Engineer: The target is a DUF922 domain-containing protein from Chitinophagaceae: MHLSILFFLILFSNTVVHAQQDTVVWNTGAELKWSDFKGIPDKQSHYEALTHAEIRYAVTFIKGLAKFNFSNIFLKKASWTKNNTNLDLLQHEQIHFDIAELHKRLLIGLLYTRDFRKHNFEKEVKQLGDSINTARNRMDEQFDQDVLHINDRNRLVKWQTKINKELDRLKSYDRNSILVKLID

The starting design is a 70-residue minibinder: MKKTKEELKKEMEELQAEFLAKLAAGNITQEERFSFLKKGLDIYDKLEEVPKEEEDDDDFDALIFIFYLN

Modelled complex:
């Protein structure tokens, strides 16, 4: 009898929490389709569509290390569109999903290269996550302002090119997990 | 009086069960998630201080705490 009740509960609960959501996992070459947007449109919103993407991570402790597991996921039921025929609008939403991936990789980079003190580990992880979330929201806002939701093709291309260059620069952080050291 | 390995493992299991219950209820805040992370690390650190024994079953994985950025 070597399987602990806690280990069994962790596996069961993790499967239940994550497996029940209707999602798209970001990967290189993944393209959103309007059929992925299953949310009810917010008629009161000034936006024509909404991408709800989450950077998710789990933290476990093993052998004096902290293990982080990451994903960037598009939540189908929380994402919606008022217009499912406009392909420039679809590209606009794809760029939001790609911006989330960029910030996932930035967070991985910040975590990957440092040792954490046990005394303030949770505070440092929170501060890094908050900083990244602020940066992501700022970039999402700047993108929306620059393209003015009118689907200017040239500005969409400029933004897609910029984000693709940044993703390529951070290619070494296209990864699901990292281990970080915990020090006294 | 130091806690035994068995007492610490029980504390870890209780913490994980409390976290999972709040997660399933959908009412856990970010502050609470990081509070659980801190408590989990504190217990884990004490577990690492306990001398290992020959019968030590190493199939126990560390606690899992889940975070979202959106």
């Amino acid at each position: 009898m070597h399987l602990s009740i806690l280990f069994f509960l962790i596996l069961f609960s993790n499967t239940v929490v994550h497996a029940q959501q209707d999602t798209v996992v970001w990967n290189t070459g993944a393209e959103l389709k309007w059929s992925d947007f299953k949310g009810i449109p917010d008629k009161q919103s000034h936006y024509e569509a909404l991408t709800h993407a989450e950077i998710r991570y789990a933290v476990t402790f093993i052998k004096g290390l902290a293990k982080f597991n990451f994903s960037n996921i598009f939540l189908k039921k929380a994402s919606w569109t008022k217009n499912n025929t406009n392909l420039d609008l679809l590209q606009h939403e794809q760029i939001h999903f790609d911006i989330a991936e960029l910030h996932k990789r930035l967070l991985i980079g910040l975590l990957y290269t440092r040792d954490f003190r046990k005394h303030n580990f949770e505070k440092e992880v929170k501060q890094l996550g908050d900083s990244i979330n602020t940066a992501r929201n700022r970039m999402d806002e700047q993108f929306d302002q620059d393209v003015l939701h009118i689907n200017d093709r040239n500005r969409l291309v400029k933004w897609q090119t910029k984000i693709n260059k940044e993703l390529d620069r951070l290619k070494s952080y296209d990864r699901n997990s990292i281990l970080v050291k915990l020090i006294d | 009086m130091k806690k035994t390995k068995e007492e610490l493992k029980k504390e870890m299991e209780e913490l994980q069960a409390e976290f999972l219950a709040k997660l399933a209820a959908g009412n856990i805040t970010q502050e609470e998630r990081f509070s659980f992370l801190k408590k989990g690390l504190d217990i884990y650190d004490k577990l690492e201080e306990v001398p290992k024994e020959e019968e030590d079953d190493d199939d126990f994985d560390a606690l899992i705490f889940i975070f979202y950025l959106n």

Where do they meet?

Analyst: The binder's second helix rests F34, L37, L41 and Y44 on a largely hydrophobic patch around target V59, F61, F121 and V125. Its strand pairs with a target strand through backbone hydrogen bonds to target I55, Y57 and V59. All structures and effects on binding here are computed predictions, not measurements.

Engineer: The starting design is our baseline. Take Y44F, D61L, A62L and N70Q. Binder Y44 touches target F61 and I62 and hydrogen-bonds to the backbone of K63 and G64; the others make little contact. Does this variant favour binding or disfavour it?

Analyst: Neither, the prediction suggests, so the baseline stays. F44 keeps the packing without the hydrogen bonds, L62 meets target T60, and Q70 hydrogen-bonds to target E54 and N133. The tyrosine hydroxyl may be dispensable, or the gains may offset its loss.

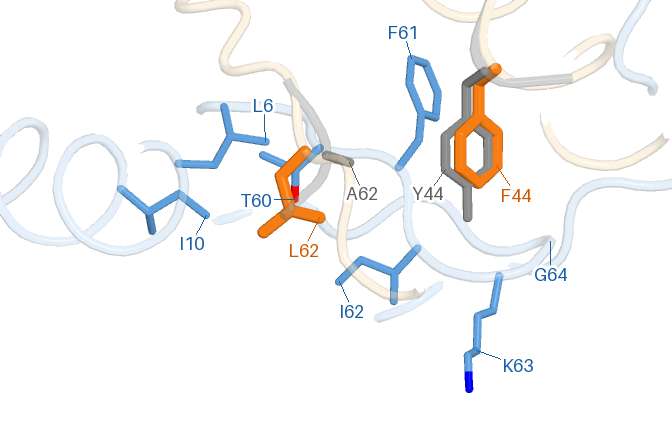
Y44F and A62L near target T60, F61, I62 and K63, with old side chains gray, new ones orange and target residues blue. These views use one predicted model apiece and draw its polar contacts as dashes; a bond that most other predictions lack is treated as absent in the text.

Engineer: Binder I64 lies against target T60, G40 grazes target F61, and Q16 and D57 have no steady partner. State whether Q16Y, G40F, D57Q and I64Q together are favourable or unfavourable for binding.

Analyst: Strongly unfavourable, as modelled. The binder has no reliable placement. A ring replacing glycine could crowd the interface, and glutamine could weaken nonpolar packing, but neither swap is isolated.

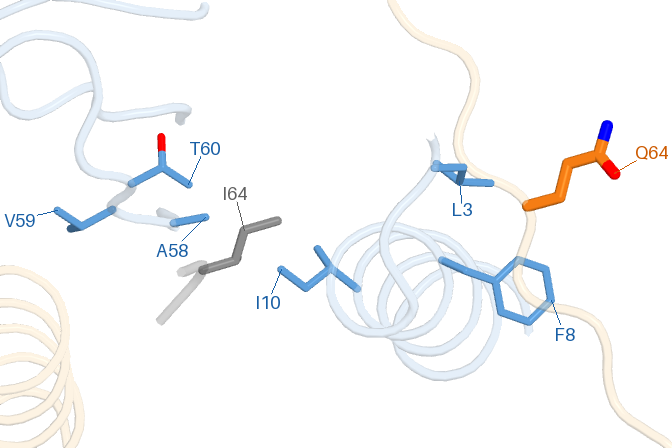
I64Q overlaid on the baseline pose, near target A58, V59 and T60.

Engineer: Binder Y68 packs against target R56, D59 brushes target H2, and Y44 spans target F61 to G64. What happens to binding in the Y44L, D59H, Y68Q variant?

Analyst: It is predicted to go down. L44 keeps only target F61, Q68 scarcely reaches target R56, and H59 has no lasting contact. The lost packing probably outweighs gains elsewhere, including a salt bridge from binder E48 to target K118.

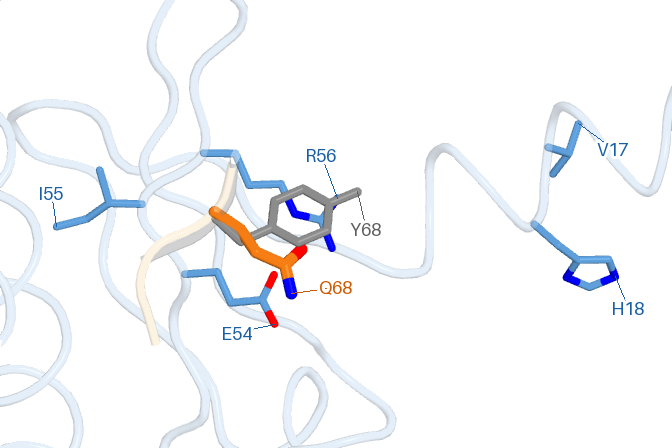
Y68Q beside target E54, I55 and R56.

Engineer: Now K38Y, D58W, D59S and Y68N. Binder K38 touches target E122 and Y68 target R56, while both aspartates are peripheral. Does this favour binding or disfavour it?

Analyst: It heavily disfavours predicted binding. No dependable complex emerges, so there are no contacts to show which swap is responsible.

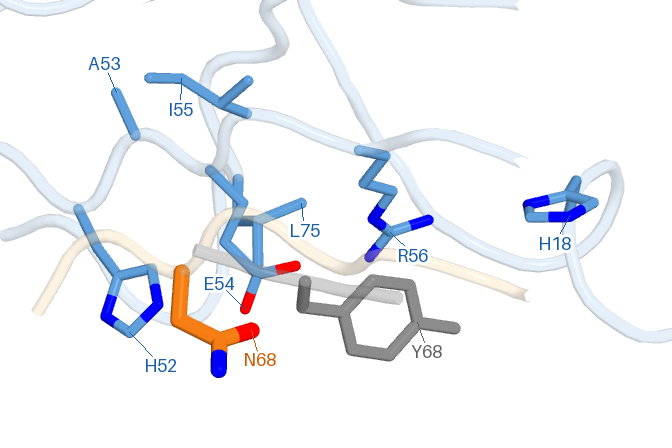
Y68N superimposed on the baseline pose, near target E54, I55 and R56.

Engineer: Binder L41 sits among target F61, K118 and F121; Q16 and D59 hardly engage. State whether Q16W, L41I and D59M are favourable or unfavourable.

Analyst: Very unfavourable in the prediction. Yet I41 keeps those neighbours and adds target L182, M59 meets target I62, and W16 grazes target I5. The contacts don't explain the drop.

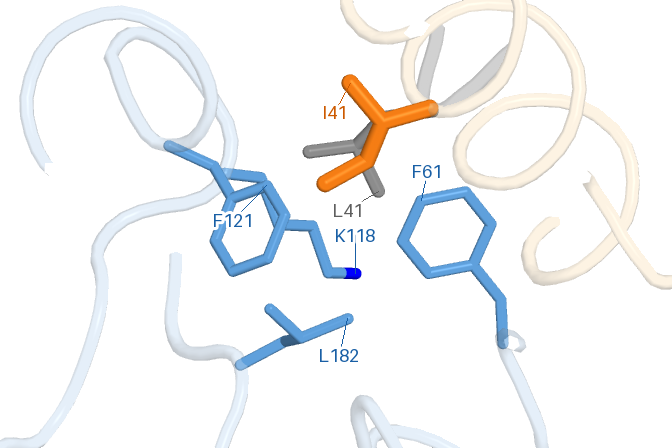
L41I among target F61, K118, F121 and L182.

Engineer: What happens with K38A, I64Y and Y68H? The old residues touch target E122, T60 and R56, respectively.

Analyst: Modelled binding falls sharply. A38 and Y64 keep their partners, but the binder shifts and H68 only skims target I55 and R56. Weaker packing on that arginine may contribute, as with Y68Q.

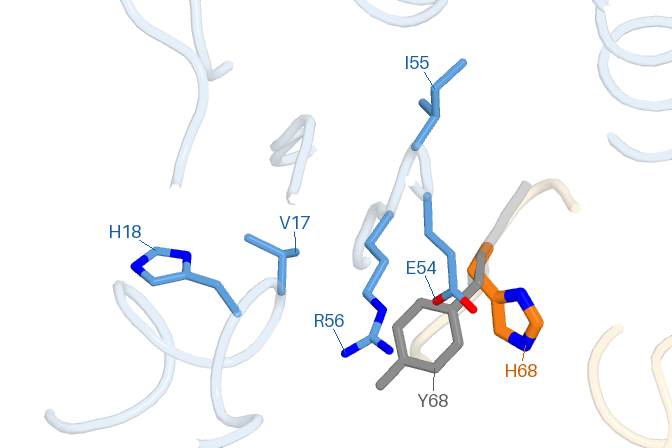
Y68H next to target E54, I55 and R56.

Engineer: Consider L41K, D57T, A62E and L69F. Binder L41 occupies the patch at target F61 and F121. L69 touches target G129 and pairs with the backbone of target I55. D57 and A62 make little contact. Is binding favoured or disfavoured?

Analyst: Strongly disfavoured, by the prediction. F69 loses both interactions. K41 stays in the patch, while binder D45 loses its salt bridge to target K118. A charge among aromatic rings and a loosened strand end are both plausible costs.

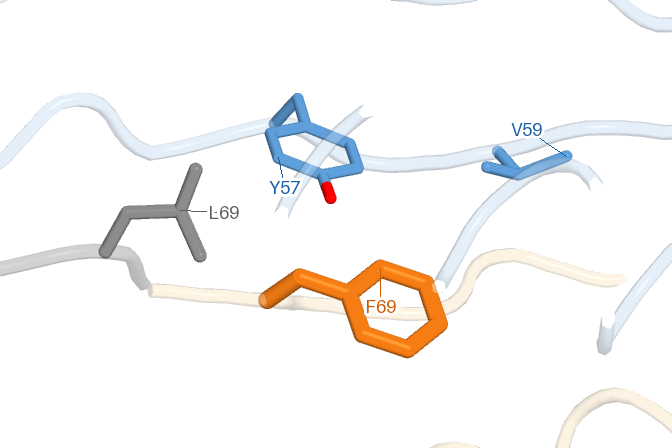
L69F with target Y57 and V59, the old binder overlaid on the new pose.

Engineer: Binder Q30 has no steady contact, F60 touches target L6, and L63 brushes target V59 to F61. State whether Q30H, F60Y and L63A are favourable or unfavourable.

Analyst: Favourable, as computed, and this variant becomes the baseline. H30 hydrogen-bonds to target D130, Y60 rests on target I62, and A63 makes a backbone hydrogen bond to target T60. Binder E31 also gains target K126, and I64 target A58. A polar anchor on the helix and a better-seated loop may both help.

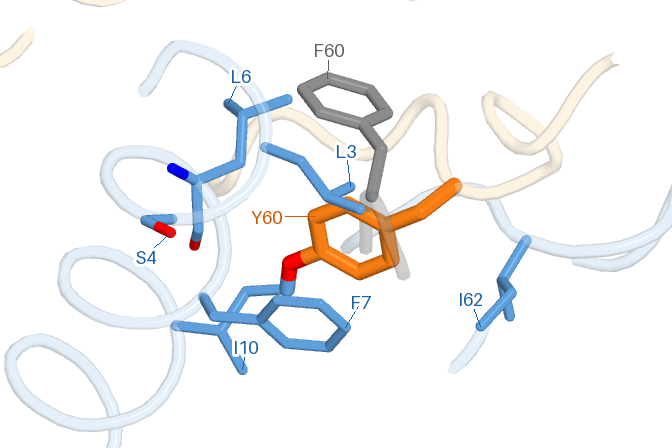
F60Y with target L6, F7, I10 and I62.

Engineer: What happens in the L20D, A62G, I66Y, Y68T variant? Binder L20, in the first helix, has no steady target contact. A62 grazes target T60, I66 grazes target Y57 and A58, and Y68 leans on target R56.

Analyst: Binding is expected to go up, and these swaps join the baseline. Y66 packs against target A58, and T68 against target E54 and R56; D20 and G62 add little contact. Tyrosine may reach the small alanine more easily, and threonine suits strands, but the credit can't be divided.

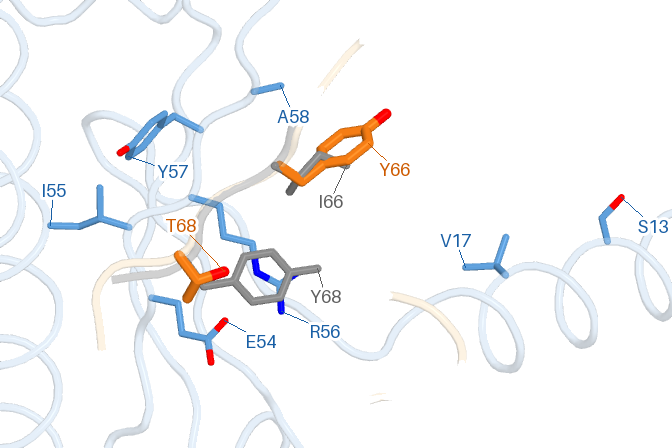
I66Y and Y68T along target E54 to A58.

Engineer: Take D45S, A63L, F65A and L69A. Binder D45 forms a salt bridge with target K118, though it lies near the like-charged target D184. The others make backbone hydrogen bonds to target T60, V59 and I55, respectively. Does this favour binding or disfavour it?

Analyst: It greatly disfavours modelled binding. The binder shifts, and that bridge and those bonds disappear. Side chains probably help hold the strand where its backbone can pair.

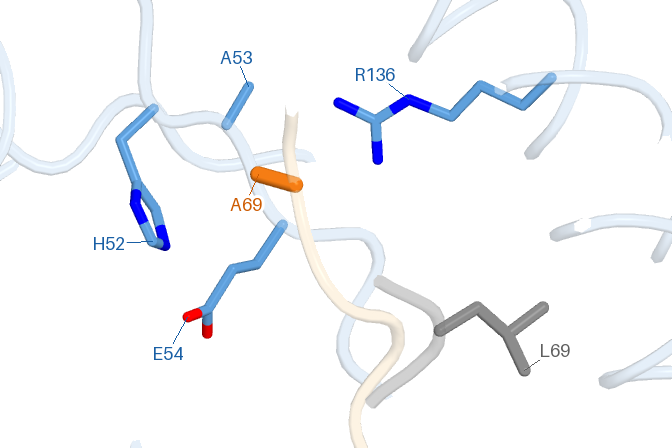
L69A near target H52, A53, E54 and R136, with the old binder laid onto the new pose.

Engineer: Binder H30 bonds to target D130. E31 touches target K126, D61 target I62, and T68 target E54 and R56. State whether H30K, E31D, D61I and T68E are favourable or unfavourable.

Analyst: Neither; the prediction looks neutral, and the baseline stands. K30 forms a salt bridge with target D130, but D31 and I61 make only faint contact. E68 keeps target R56 while approaching the negative target E54. Gains and losses may cancel.

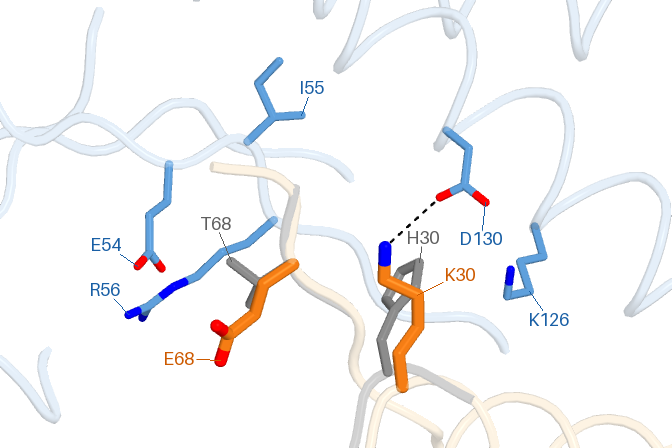
T68E and H30K with target E54, R56, K126 and D130.

Engineer: What happens with L41F, F67Y and T68V? Binder L41 contacts target F61, K118 and F121. F67 pairs with target Y57 and packs against it and V59, and T68 touches target E54 and R56.

Analyst: Predicted binding drops steeply, with no trustworthy placement. Extra bulk at 41 or a hydroxyl at 67 might not fit the hydrophobic patch, though that is conjecture.

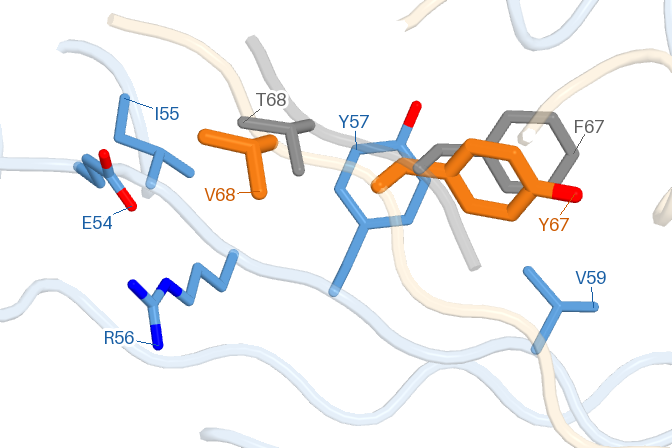
F67Y and T68V beside target E54, R56, Y57 and V59.

Engineer: Now F34R, Y44H, F65L and L69E. Binder F34 lies on target E122, V125 and K126, and Y44 on target F61 and I62. F65 pairs with target V59, and L69 nestles against target I55, G129 and N133. Is binding favoured or disfavoured?

Analyst: Severely disfavoured in the prediction, which settles on no clear arrangement. Putting charges at two hydrophobic contact positions is a likely cause.

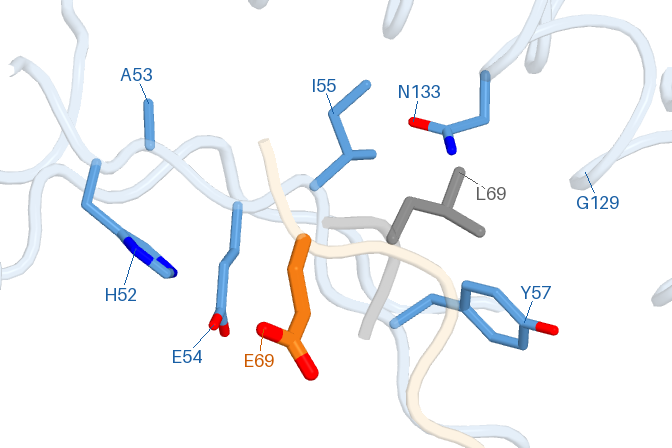
L69E near target I55, Y57, G129 and N133.

Engineer: Binder L37 touches target V59, F61, F121 and E122. D61 touches target I62, and F65 pairs with target V59. State whether L37I, D61P and F65W are favourable or unfavourable.

Analyst: Highly unfavourable, as modelled. I37 loses target F61, P61 contacts target H2 instead, and W65 keeps the backbone bond. Poorer helix packing or a stiffer loop may matter, but these modest changes hardly explain so large a fall.

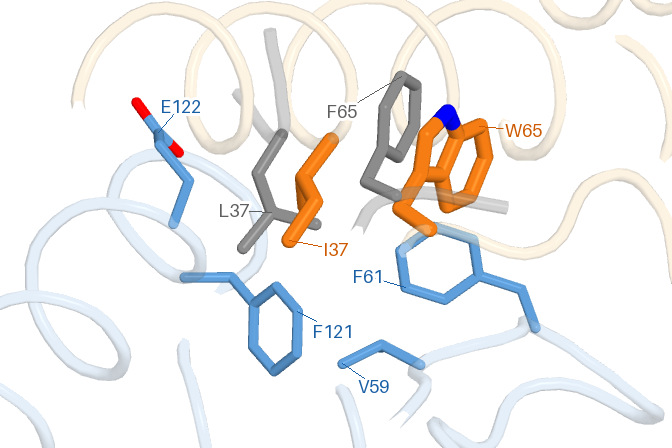
L37I and F65W with target V59, F61, F121 and E122.

Engineer: What happens with H30A, K38R, D45T and F65M? The old residues engage target D130, E122, K118 and V59, respectively.

Analyst: Computed binding goes down. A30 loses its hydrogen bond and T45 its salt bridge, while M65 stays paired. R38 gains a salt bridge to target E122 and hydrogen bonds to the backbone of target K118 and H119, apparently too little to compensate.

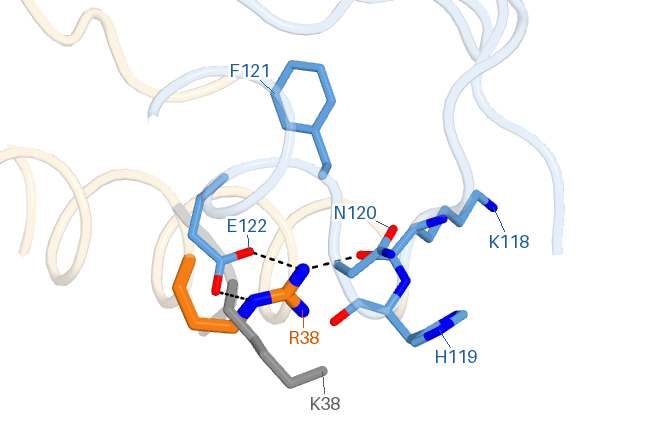
K38R beside target K118, H119 and E122.

Engineer: Which design is best overall?

Analyst: The one carrying L20D, Q30H, F60Y, A62G, L63A, I66Y and Y68T. It is predicted to bind better than the start, with a confidently modelled interface: MKKTKEELKKEMEELQAEFDAKLAAGNITHEERFSFLKKGLDIYDKLEEVPKEEEDDDDYDGAIFYFTLN

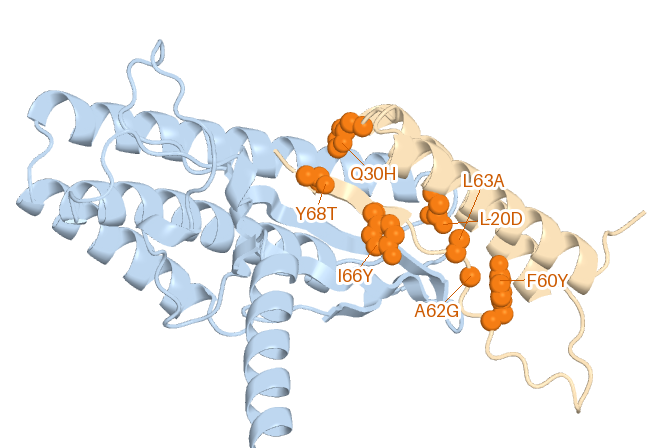
The whole final complex, with the target pale blue, the binder pale orange and side chains that differ from the start as orange spheres.

Engineer: What does this target want from a binder?

Analyst: The predictions favour a hydrophobic helix face beside a paired strand, although grouped swaps leave each preference tentative. On the binder's helix, that means F34, leucines at 37 and 41, and tyrosine or phenylalanine at 44, covering the patch around target F61, F121 and V125. At its edges, they favour histidine or lysine at 30 for target D130, and aspartate at 45 for target K118.

On the binder's strand, they favour F65, F67 and L69 pairing with target V59, Y57 and I55, tyrosine at 66 over target A58, and a residue at 68, such as threonine, that stays against target R56. Small residues at 62 and 63 appear to suit the preceding loop.

They argue against charges at binder 34, 41 and 69, and against reshaping 37, 41, 65, 67 or 69: even conservative swaps there appear only in variants with weaker predicted binding.